The target is a STAS domain-containing protein.

Target sequence: MQEYPWYETVSEKDELMQGDFIKECPVIIPPLEISDSMEVKVVEYNTIIMSQSCDLVQRKLDLVLVCPIWPLSEFEKRNDFFKSKKGKEALRQGNVPGYHLLNKCEIKEFETDFLVVDFRNIYGVSLAFLVGLSQKRGDRLRLLPPYREHLSQAFARFFMRVGLPVDIPSFKKR

Starting minibinder sequence: GPPTYKTLTIKVKKQDGVPLMELYDAILHWVKLNKDELGGSIVDEKKVKLEVISENNFIVTILLEN

Structure prediction before any mutation:
């Protein structure tokens, strides 16, 4: 009965990594035009960090990529296909580009339904803001290997769905 | 030359449930990231004004220098 655990909790003192959950993450919706008097909307999503862990640790980013996460039960309300067993099985098998299924979490005080990561809605959030936010909050969930790597791979594949056209000529011409 | 100043006024619509201090921090960091587009750097973060219009509507006023 040996299993690879999906999740662990990490504290506010742990560095941010790919696969970290940031619940109720404030996201700025920018105005259509920047001006001296403008309107900005702040919304909240439960999010998962998609940016590479080494880039986060080395502070090589100004913006962190995050994707919304939805309980499967909430996600299916958006599209009738996912109410069916066929739709859910397609999601489980990784056959729905743009969405990635994660297992439910059974860690006490961090229980979740099955979770859907939404690659179609990607947000950039200030790294400095997220560091401050995580340090002010308590424990958070972290997705573990190999599921974190599966998530990362699915994210990359979503952008590679079309074949590459023509290679750029080499800068090392002889 | 000497610095120039301008007042940035941001009307903020907040989704229900966003804590005010997290909204404030999000706005400050967003302004810092976009200083070139907004026309300057925040003069003094301690003097940024937050005005509550209603539960979900705020005005943030920031003095920028260029």
């Amino acid at each position: 009965m040996q299993e690879y655990p999906w999740y662990e909790t990490v504290s506010e003192k742990d560095e941010l990594m790919q696969g970290d959950f940031i619940k109720e993450c404030p996201v700025i919706i920018p105005p259509l035009e920047i001006s001296d008097s403008m309107e900005v909307k702040v919304v909240e999503y439960n999010t998962i960090i998609m940016s590479q862990s080494c880039d986060l640790v080395q502070r090589k980013l100004d913006l962190v990529l995050v994707c919304p996460i939805w309980p499967l039960s909430e996600f299916e309300k958006r599209n009738d296909f996912f109410k069916s067993k066929k739709g859910k099985e397609a999601l489980r098998q990784g056959n729905v580009p743009g969405y990635h299924l994660l297992n439910k979490c059974e860690i006490k005080e961090f229980e979740t339904d099955f979770l859907v990561v939404d690659f179609r809605n990607i947000y950039g959030v200030s790294l400095a803001f997220l560091v401050g936010l995580s340090q002010k909050r308590g424990d958070r969930l972290r997705l573990l290997p190999p599921y974190r790597e599966h998530l990362s791979q699915a994210f990359a594949r979503f952008f590679m769905r079309v074949g590459l056209p023509v290679d750029i000529p080499s800068f090392k011409k002889r | 030359g000497p610095p120039t100043y301008k007042t940035l006024t941001i009307k903020v619509k907040k989704q229900d449930g966003v804590p005010l201090m997290e909204l404030y921090d999000a706005i400050l960091h967003w302004v810092k990231l976009n200083k070139d587009e907004l026309g300057g750097s925040i003069v003094d973060e301690k003097k940024v004004k937050l005005e509550v219009i209603s539960e979900n509507n705020f005005i943030v006023t920031i003095l920028l220098e260029n």

All structures and outcomes here are computed predictions of the binding interface, not measurements.

Problem: What does isoleucine in place of Val18, in a binder loop, do to the starting design?

Solution: Predicted affinity is higher. Valine touches only target Glu44, while the longer isoleucine also reaches Val42 and Val43, probably burying more hydrophobic surface in this design. This variant becomes the running best.

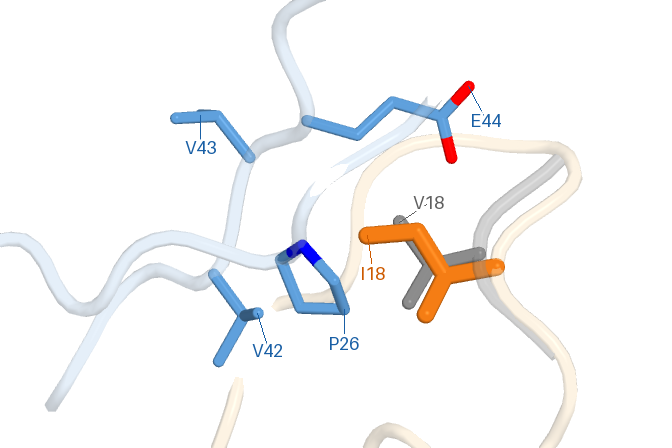
Isoleucine (orange) in place of binder Val18 (gray), with target Pro26, Val42, Val43 and Glu44 (blue). The close-ups each come from a single predicted structure, whose polar contacts are dashed; the text follows the consensus of the predictions, so the two can differ.

Problem: How does the binder fare with methionine in place of Val12 on its first strand and leucine in place of Asp25 on its helix?

Solution: The pair is inferior by the score. Methionine, like valine, only grazes the target. Leucine still lies against target Phe129 but cannot form aspartate's salt bridge to Lys136, one plausible cost.

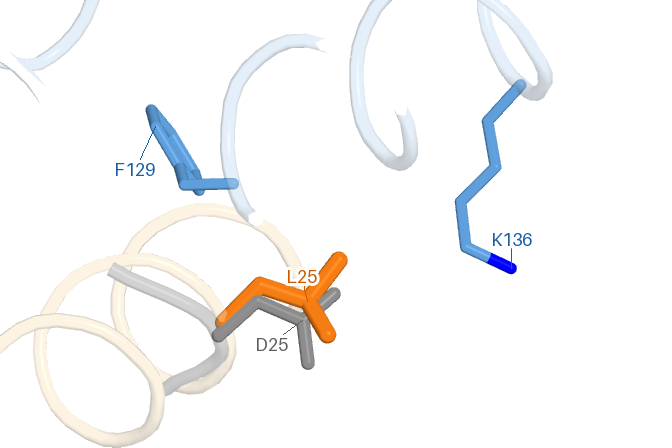
Leucine in place of binder Asp25, with target Phe129 and Lys136.

Problem: What about arginine in place of Lys6, early in the binder's first strand?

Solution: Predicted affinity is about the same, so lysine stays. Arginine packs less against target Asp36 but keeps the salt bridge, suggesting that either positive side chain serves.

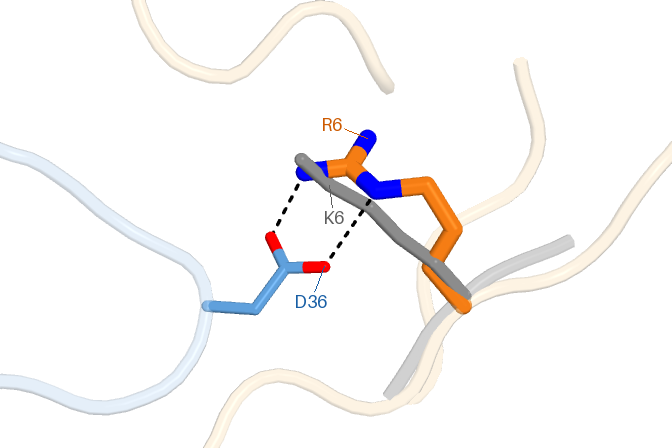
Arginine in place of binder Lys6, with target Asp36.

Problem: What follows from tyrosine in place of Lys13 on the binder's strand and tryptophan in place of Ile18 in its loop?

Solution: These changes are predicted to diminish binding. Tyrosine keeps the backbone hydrogen bonds to target Val40 and Val42 but trades a salt bridge with Glu39 for contact with Lys41. Tryptophan misses target Val42 and Val43, and binder Gln15 loses its hydrogen bonds to the target, perhaps because the bulky ring displaces the loop.

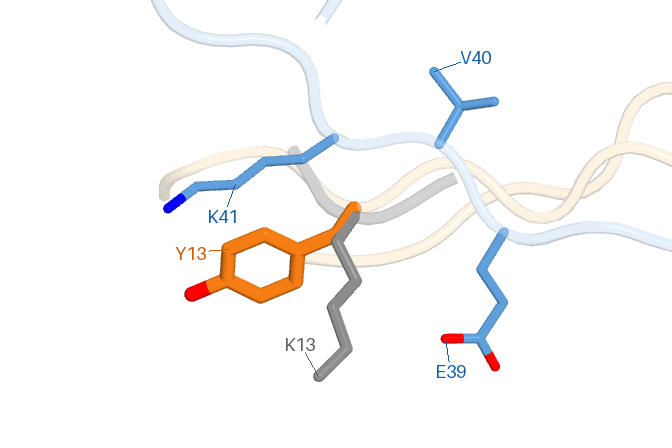
Tyrosine in place of binder Lys13, with target Glu39, Val40 and Lys41.

Problem: What happens with threonine in place of Ile10 on the binder's strand and phenylalanine in place of Glu22 on its helix?

Solution: Predicted affinity is far lower, and the binder cannot be placed reliably. In the running best, Ile10 rests on target Met38 and Val40, and binder Glu22 pairs with target Arg137. A more polar strand residue, the lost charge or both could be responsible.

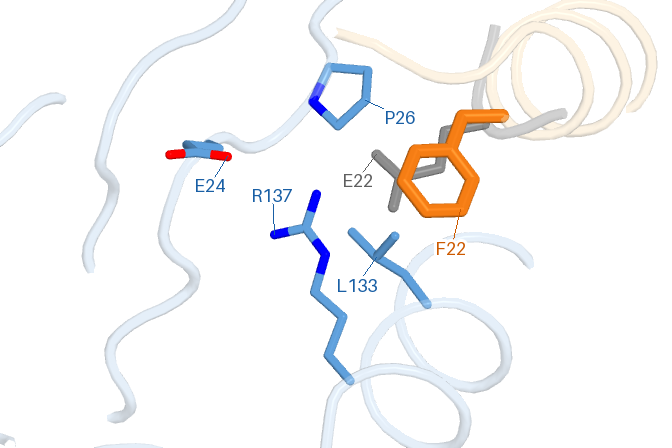
Phenylalanine in place of binder Glu22, overlaid on the earlier pose, with target Glu24, Pro26, Leu133 and Arg137.

Problem: How does proline in place of binder Ile10 fare on its own?

Solution: It is far inferior by the score, with no dependable bound arrangement. Proline lacks a backbone amide hydrogen and fits strands poorly, so it probably distorts the pairing with the target, besides removing isoleucine's fit against target Met38 and Val40.

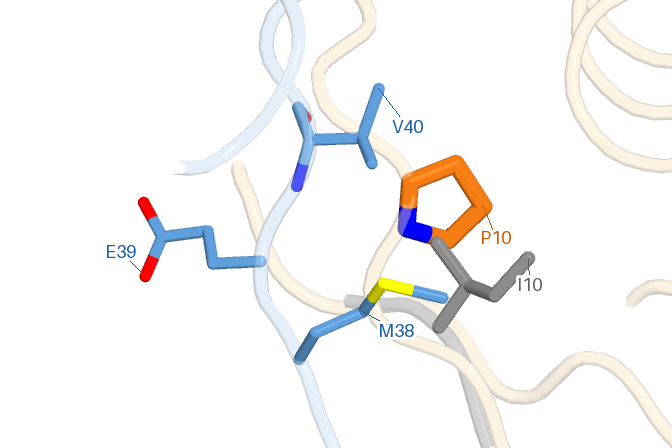
Proline in place of binder Ile10, overlaid on the earlier pose, with target Met38, Glu39 and Val40.

Problem: What is the effect of arginine in place of Leu38, late in the binder's helix?

Solution: Predicted affinity is lower. Leucine sits against target Ile34 and Met38, whereas arginine finds no lasting partner. This greasy patch appears ill suited to a charged side chain.

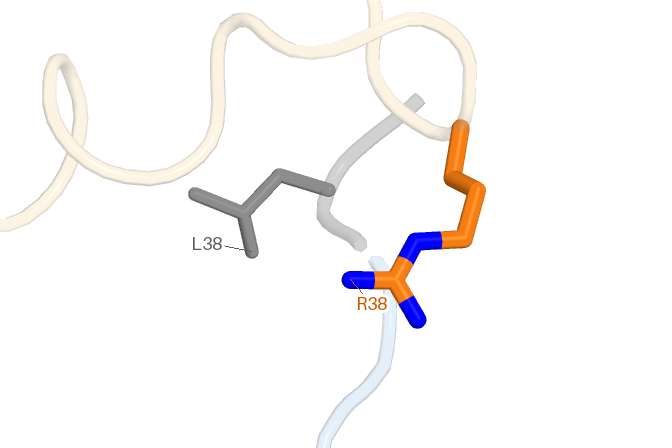
Arginine in place of binder Leu38, with the old binder overlaid on the new pose.

Problem: What if the binder takes tryptophan in place of Leu38, along with histidine in place of Thr9 on its strand?

Solution: The variant is about level by the score and is not kept. Tryptophan preserves the hydrophobic contact with target Ile34 and Met38. Histidine retains the hydrogen bonds to target Asp36 and Met38, which need only its backbone. Binder Lys13 loses its salt bridge, with no evident net cost.

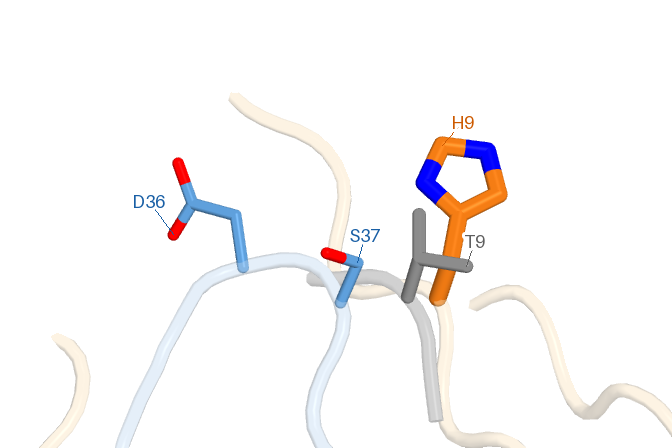
Histidine in place of binder Thr9, with target Asp36 and Ser37.

Problem: What does methionine in place of Ala26 do within the binder's helix?

Solution: It is predicted to diminish binding. Alanine touches target Phe129, and methionine extends to Pro26, Val27 and Ile28 as well. However, binder Ile27 loses target Ile28, and binder Leu38 loses target Met38. The larger side chain may nudge the helix out of its seat.

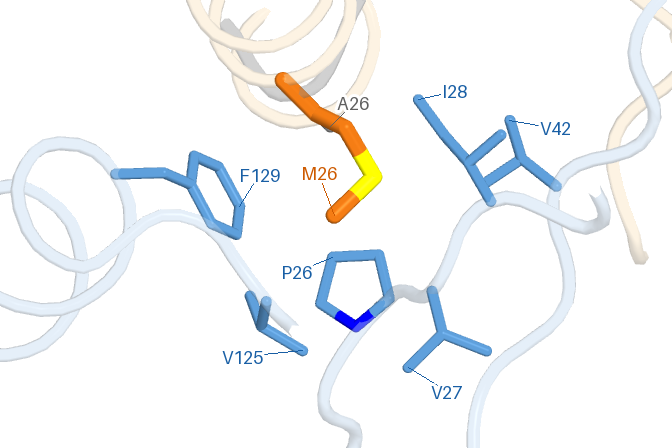
Methionine in place of binder Ala26, with target Pro26, Val27, Ile28 and Phe129.

Problem: What comes of phenylalanine in place of Leu8 on the binder's strand and glutamate in place of Ile18 in its loop?

Solution: Predicted affinity is much lower. Glutamate gives up target Val42 and Val43 and brings a negative charge near Glu24 and Glu44, which probably repel it. Phenylalanine keeps leucine's contacts with target Asp36 and Met38 and adds Ser35, but binder Lys6 loses its salt bridge. The trial does not separate the two changes.

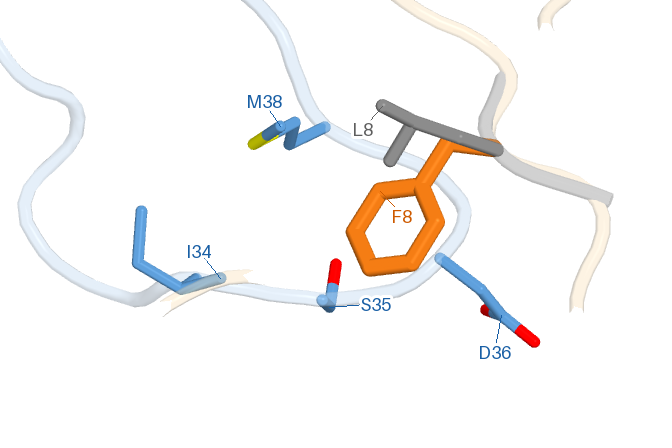
Phenylalanine in place of binder Leu8, with target Ile34, Ser35, Asp36 and Met38.

Problem: How does threonine in place of binder Ile10 fare alongside tryptophan in place of Glu22?

Solution: By the score, this variant is far inferior. No trustworthy complex emerges, so there are no new contacts to read. Threonine offers less hydrophobic surface to target Met38 and Val40, and tryptophan cannot replace the salt bridge to Arg137. As with the phenylalanine version, either change or both could be at fault.

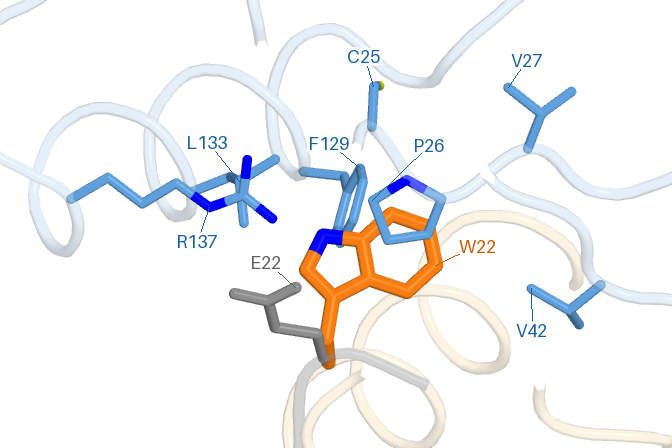
Tryptophan in place of binder Glu22, overlaid on the earlier pose, with target Pro26, Phe129, Leu133 and Arg137.

Problem: How about arginine in place of Lys11 on the binder's strand and leucine in place of Ile27 on its helix?

Solution: Predicted binding hardly moves, and the running best stands. Arginine keeps lysine's contacts and adds a hydrogen bond to target Ser37, while leucine loosens the contact with target Ile28. These conservative changes may offset each other, or both may matter little.

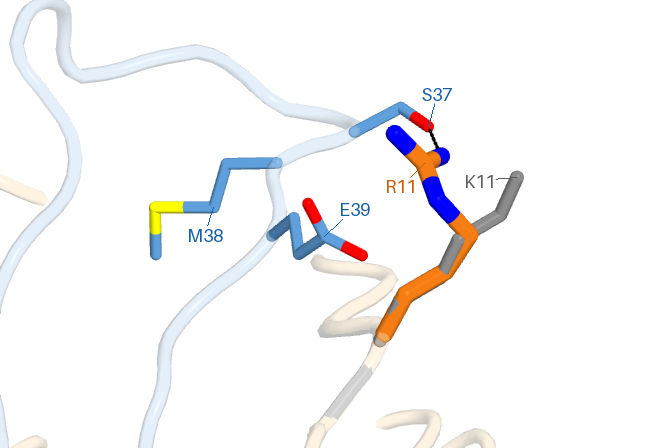
Arginine in place of binder Lys11, with target Ser37, Met38 and Glu39.

Problem: What results from tyrosine in place of Gln15 in the binder's loop and arginine in place of Asp25 on its helix?

Solution: Together they are predicted to diminish binding. Tyrosine keeps the backbone bond to target Val42 and reaches Lys41, but loses glutamine's hydrogen bond to Glu44, which binder Asp16 takes up. Arginine turns the salt bridge with target Lys136 into a meeting of two positive charges, a plausible source of strain, though neither change is tested alone.

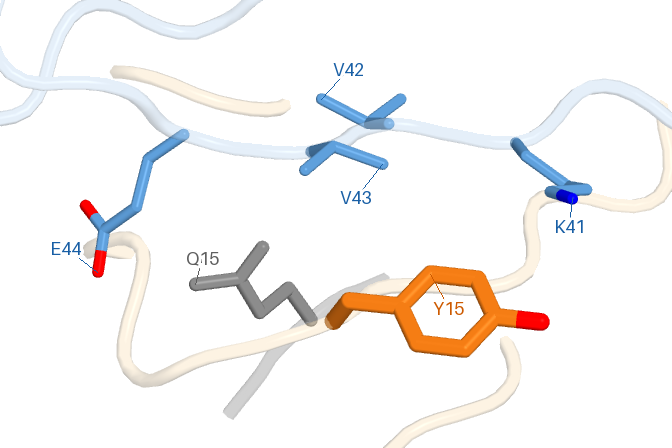
Tyrosine in place of binder Gln15, with target Lys41, Val42, Val43 and Glu44.

Problem: What happens with histidine in place of Lys11 on the binder's strand and glutamate in place of His29 on its helix?

Solution: The variant is superior by the score and becomes the running best. Histidine keeps the backbone bonds to target Met38 and Val40 and still touches Glu39. Glutamate rests on target Ala128 and Phe129, like the residue it replaces. The only addition is binder Thr9 meeting target Ser37, so the contacts do little to explain the gain or assign it to either change.

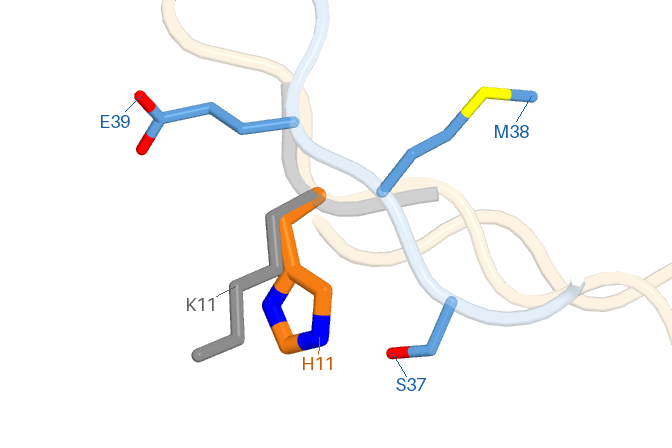
Histidine in place of binder Lys11, with target Ser37, Met38 and Glu39.

Problem: How does the binder respond to leucine in place of Lys14 at the end of its strand and glutamate in place of Leu23 on its helix?

Solution: Predicted affinity is far lower, and the binder's position becomes uncertain. In the running best, Lys14 only brushes target Val42, while Leu23 lies against it. Burying a charge beside that hydrophobic side chain would probably be costly, although the strand change may contribute too.

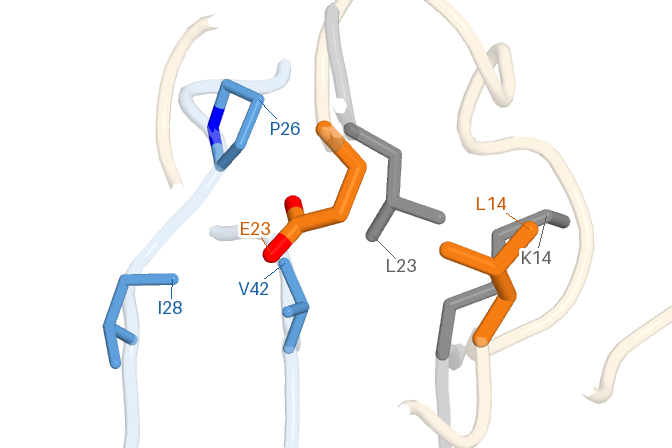
Glutamate in place of binder Leu23 and leucine in place of Lys14, overlaid on the earlier pose, with target Pro26, Ile28 and Val42.

Problem: What about alanine in place of Leu23 and histidine in place of Glu29, both on the binder's helix?

Solution: These changes are predicted to boost binding, and both are carried forward. Alanine scarcely reaches target Val42, but binder Ile27 now meets target Val40 and Val42, suggesting that a smaller neighbour lets it settle closer. The restored histidine keeps target Ala128 and Phe129. Binder Lys6, His11 and Glu22 each lose some packing, and neither change can be credited alone.

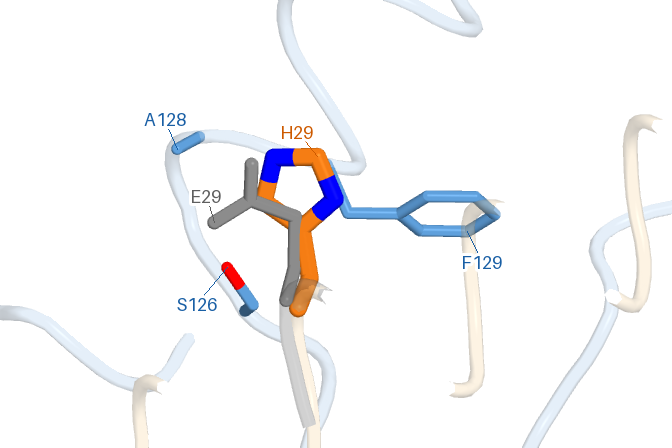
Histidine in place of binder Glu29, with target Ser126, Ala128 and Phe129.

Problem: What does valine in place of Ile18, the binder loop's starting residue, do in this setting?

Solution: The score is essentially unchanged, so isoleucine stays. Valine again touches only target Glu44, but binder Ala23 gains contact with target Val42, and binder His29 with target Ser126. These may compensate, which would make isoleucine's earlier advantage dependent on its surroundings.

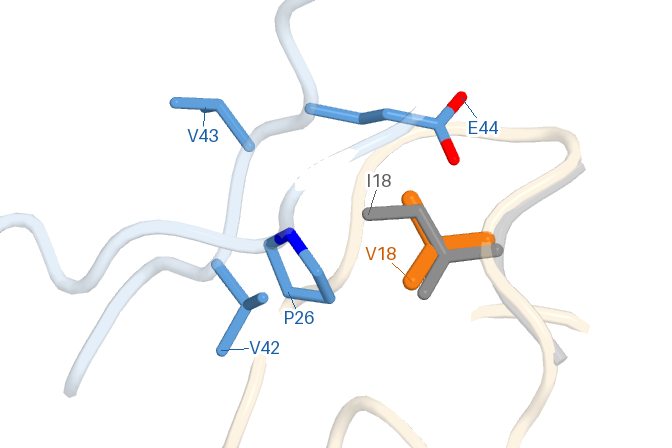
Valine in place of binder Ile18, with target Pro26, Val42, Val43 and Glu44.

Problem: What is the effect of tyrosine in place of His29 on the binder's helix?

Solution: Predicted affinity holds about steady, and histidine remains. Tyrosine keeps target Ala128 and Phe129 and adds Ser126, while binder Asp25 regains its salt bridge to target Lys136. The extra contacts bring no clear benefit, and this position seems to accept several side chains.

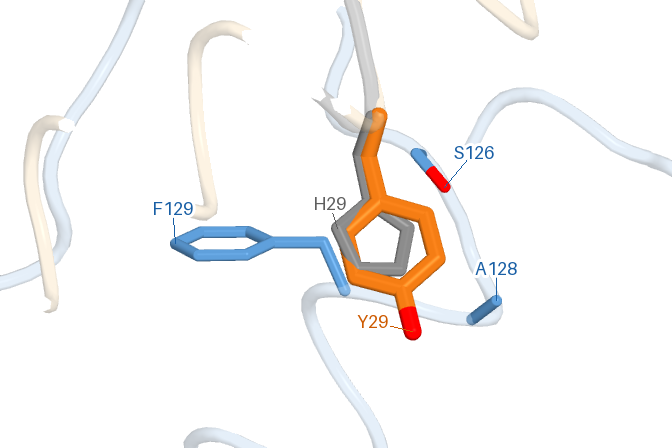
Tyrosine in place of binder His29, with target Ser126, Ala128 and Phe129.

Problem: How does tryptophan in place of binder Ile18 fare by itself?

Solution: It is far inferior by the score. Tryptophan touches target Glu44 but loses Val42 and Val43, and new contacts from binder Glu22, Ala23 and Trp30 do not compensate. Since valine loses the same two partners without penalty, the likelier cause is that the large ring fits this loop site poorly.

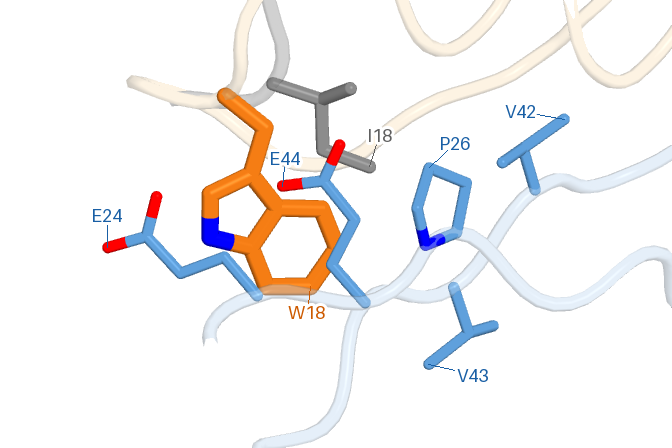
Tryptophan in place of binder Ile18, with target Glu24, Pro26, Val42, Val43 and Glu44.

The best design overall carries histidine in place of Lys11, isoleucine in place of Val18 and alanine in place of Leu23. Its predicted affinity is far higher than the starting design's, and its interface is modelled with confidence.

Final sequence: GPPTYKTLTIHVKKQDGIPLMEAYDAILHWVKLNKDELGGSIVDEKKVKLEVISENNFIVTILLEN

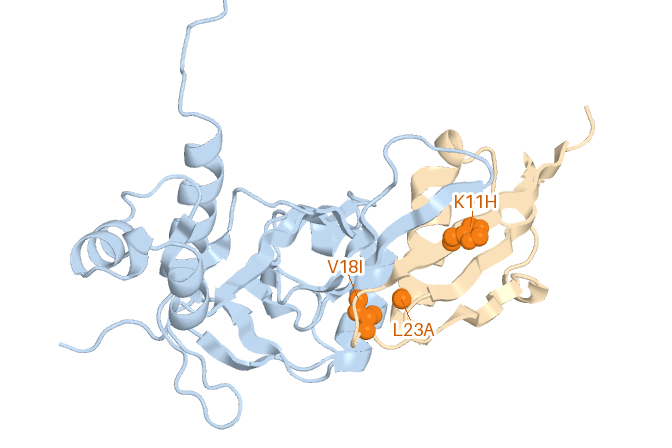
The final complex, with the target pale blue, the binder pale orange and the side chains that differ from the start as orange spheres.

The predictions favor a binder whose strand and following loop pair with the target's backbone from Asp36 to Val42, through binder positions 9, 11, 13 and 15. Side chains at 9 and 11 can vary. Around this pairing they favor a positive residue at 6 for target Asp36, isoleucine at 10 over target Met38 and Val40, and a modest branched hydrophobic residue at 18. Binder Lys13 and Gln15 are retained, though neither is tested alone.

On the binder's helix, the favored pattern is small residues at 23 and 26, with Ile27 and the untested Trp30 covering the hydrophobic surface around target Ile28 and Val40. Binder position 38 suits a hydrophobic side chain against target Ile34, and binder position 29 is tolerant. Acidic residues at 22 and 25 complement target Lys136 and Arg137, although that evidence comes from paired changes.

The predictions disfavor proline at binder position 10, bulk at 18 or 26, and arginine at 38. Paired changes also caution against threonine at 10, aromatic rings at 22, negative charge at 18 or 23, and positive charge at 25.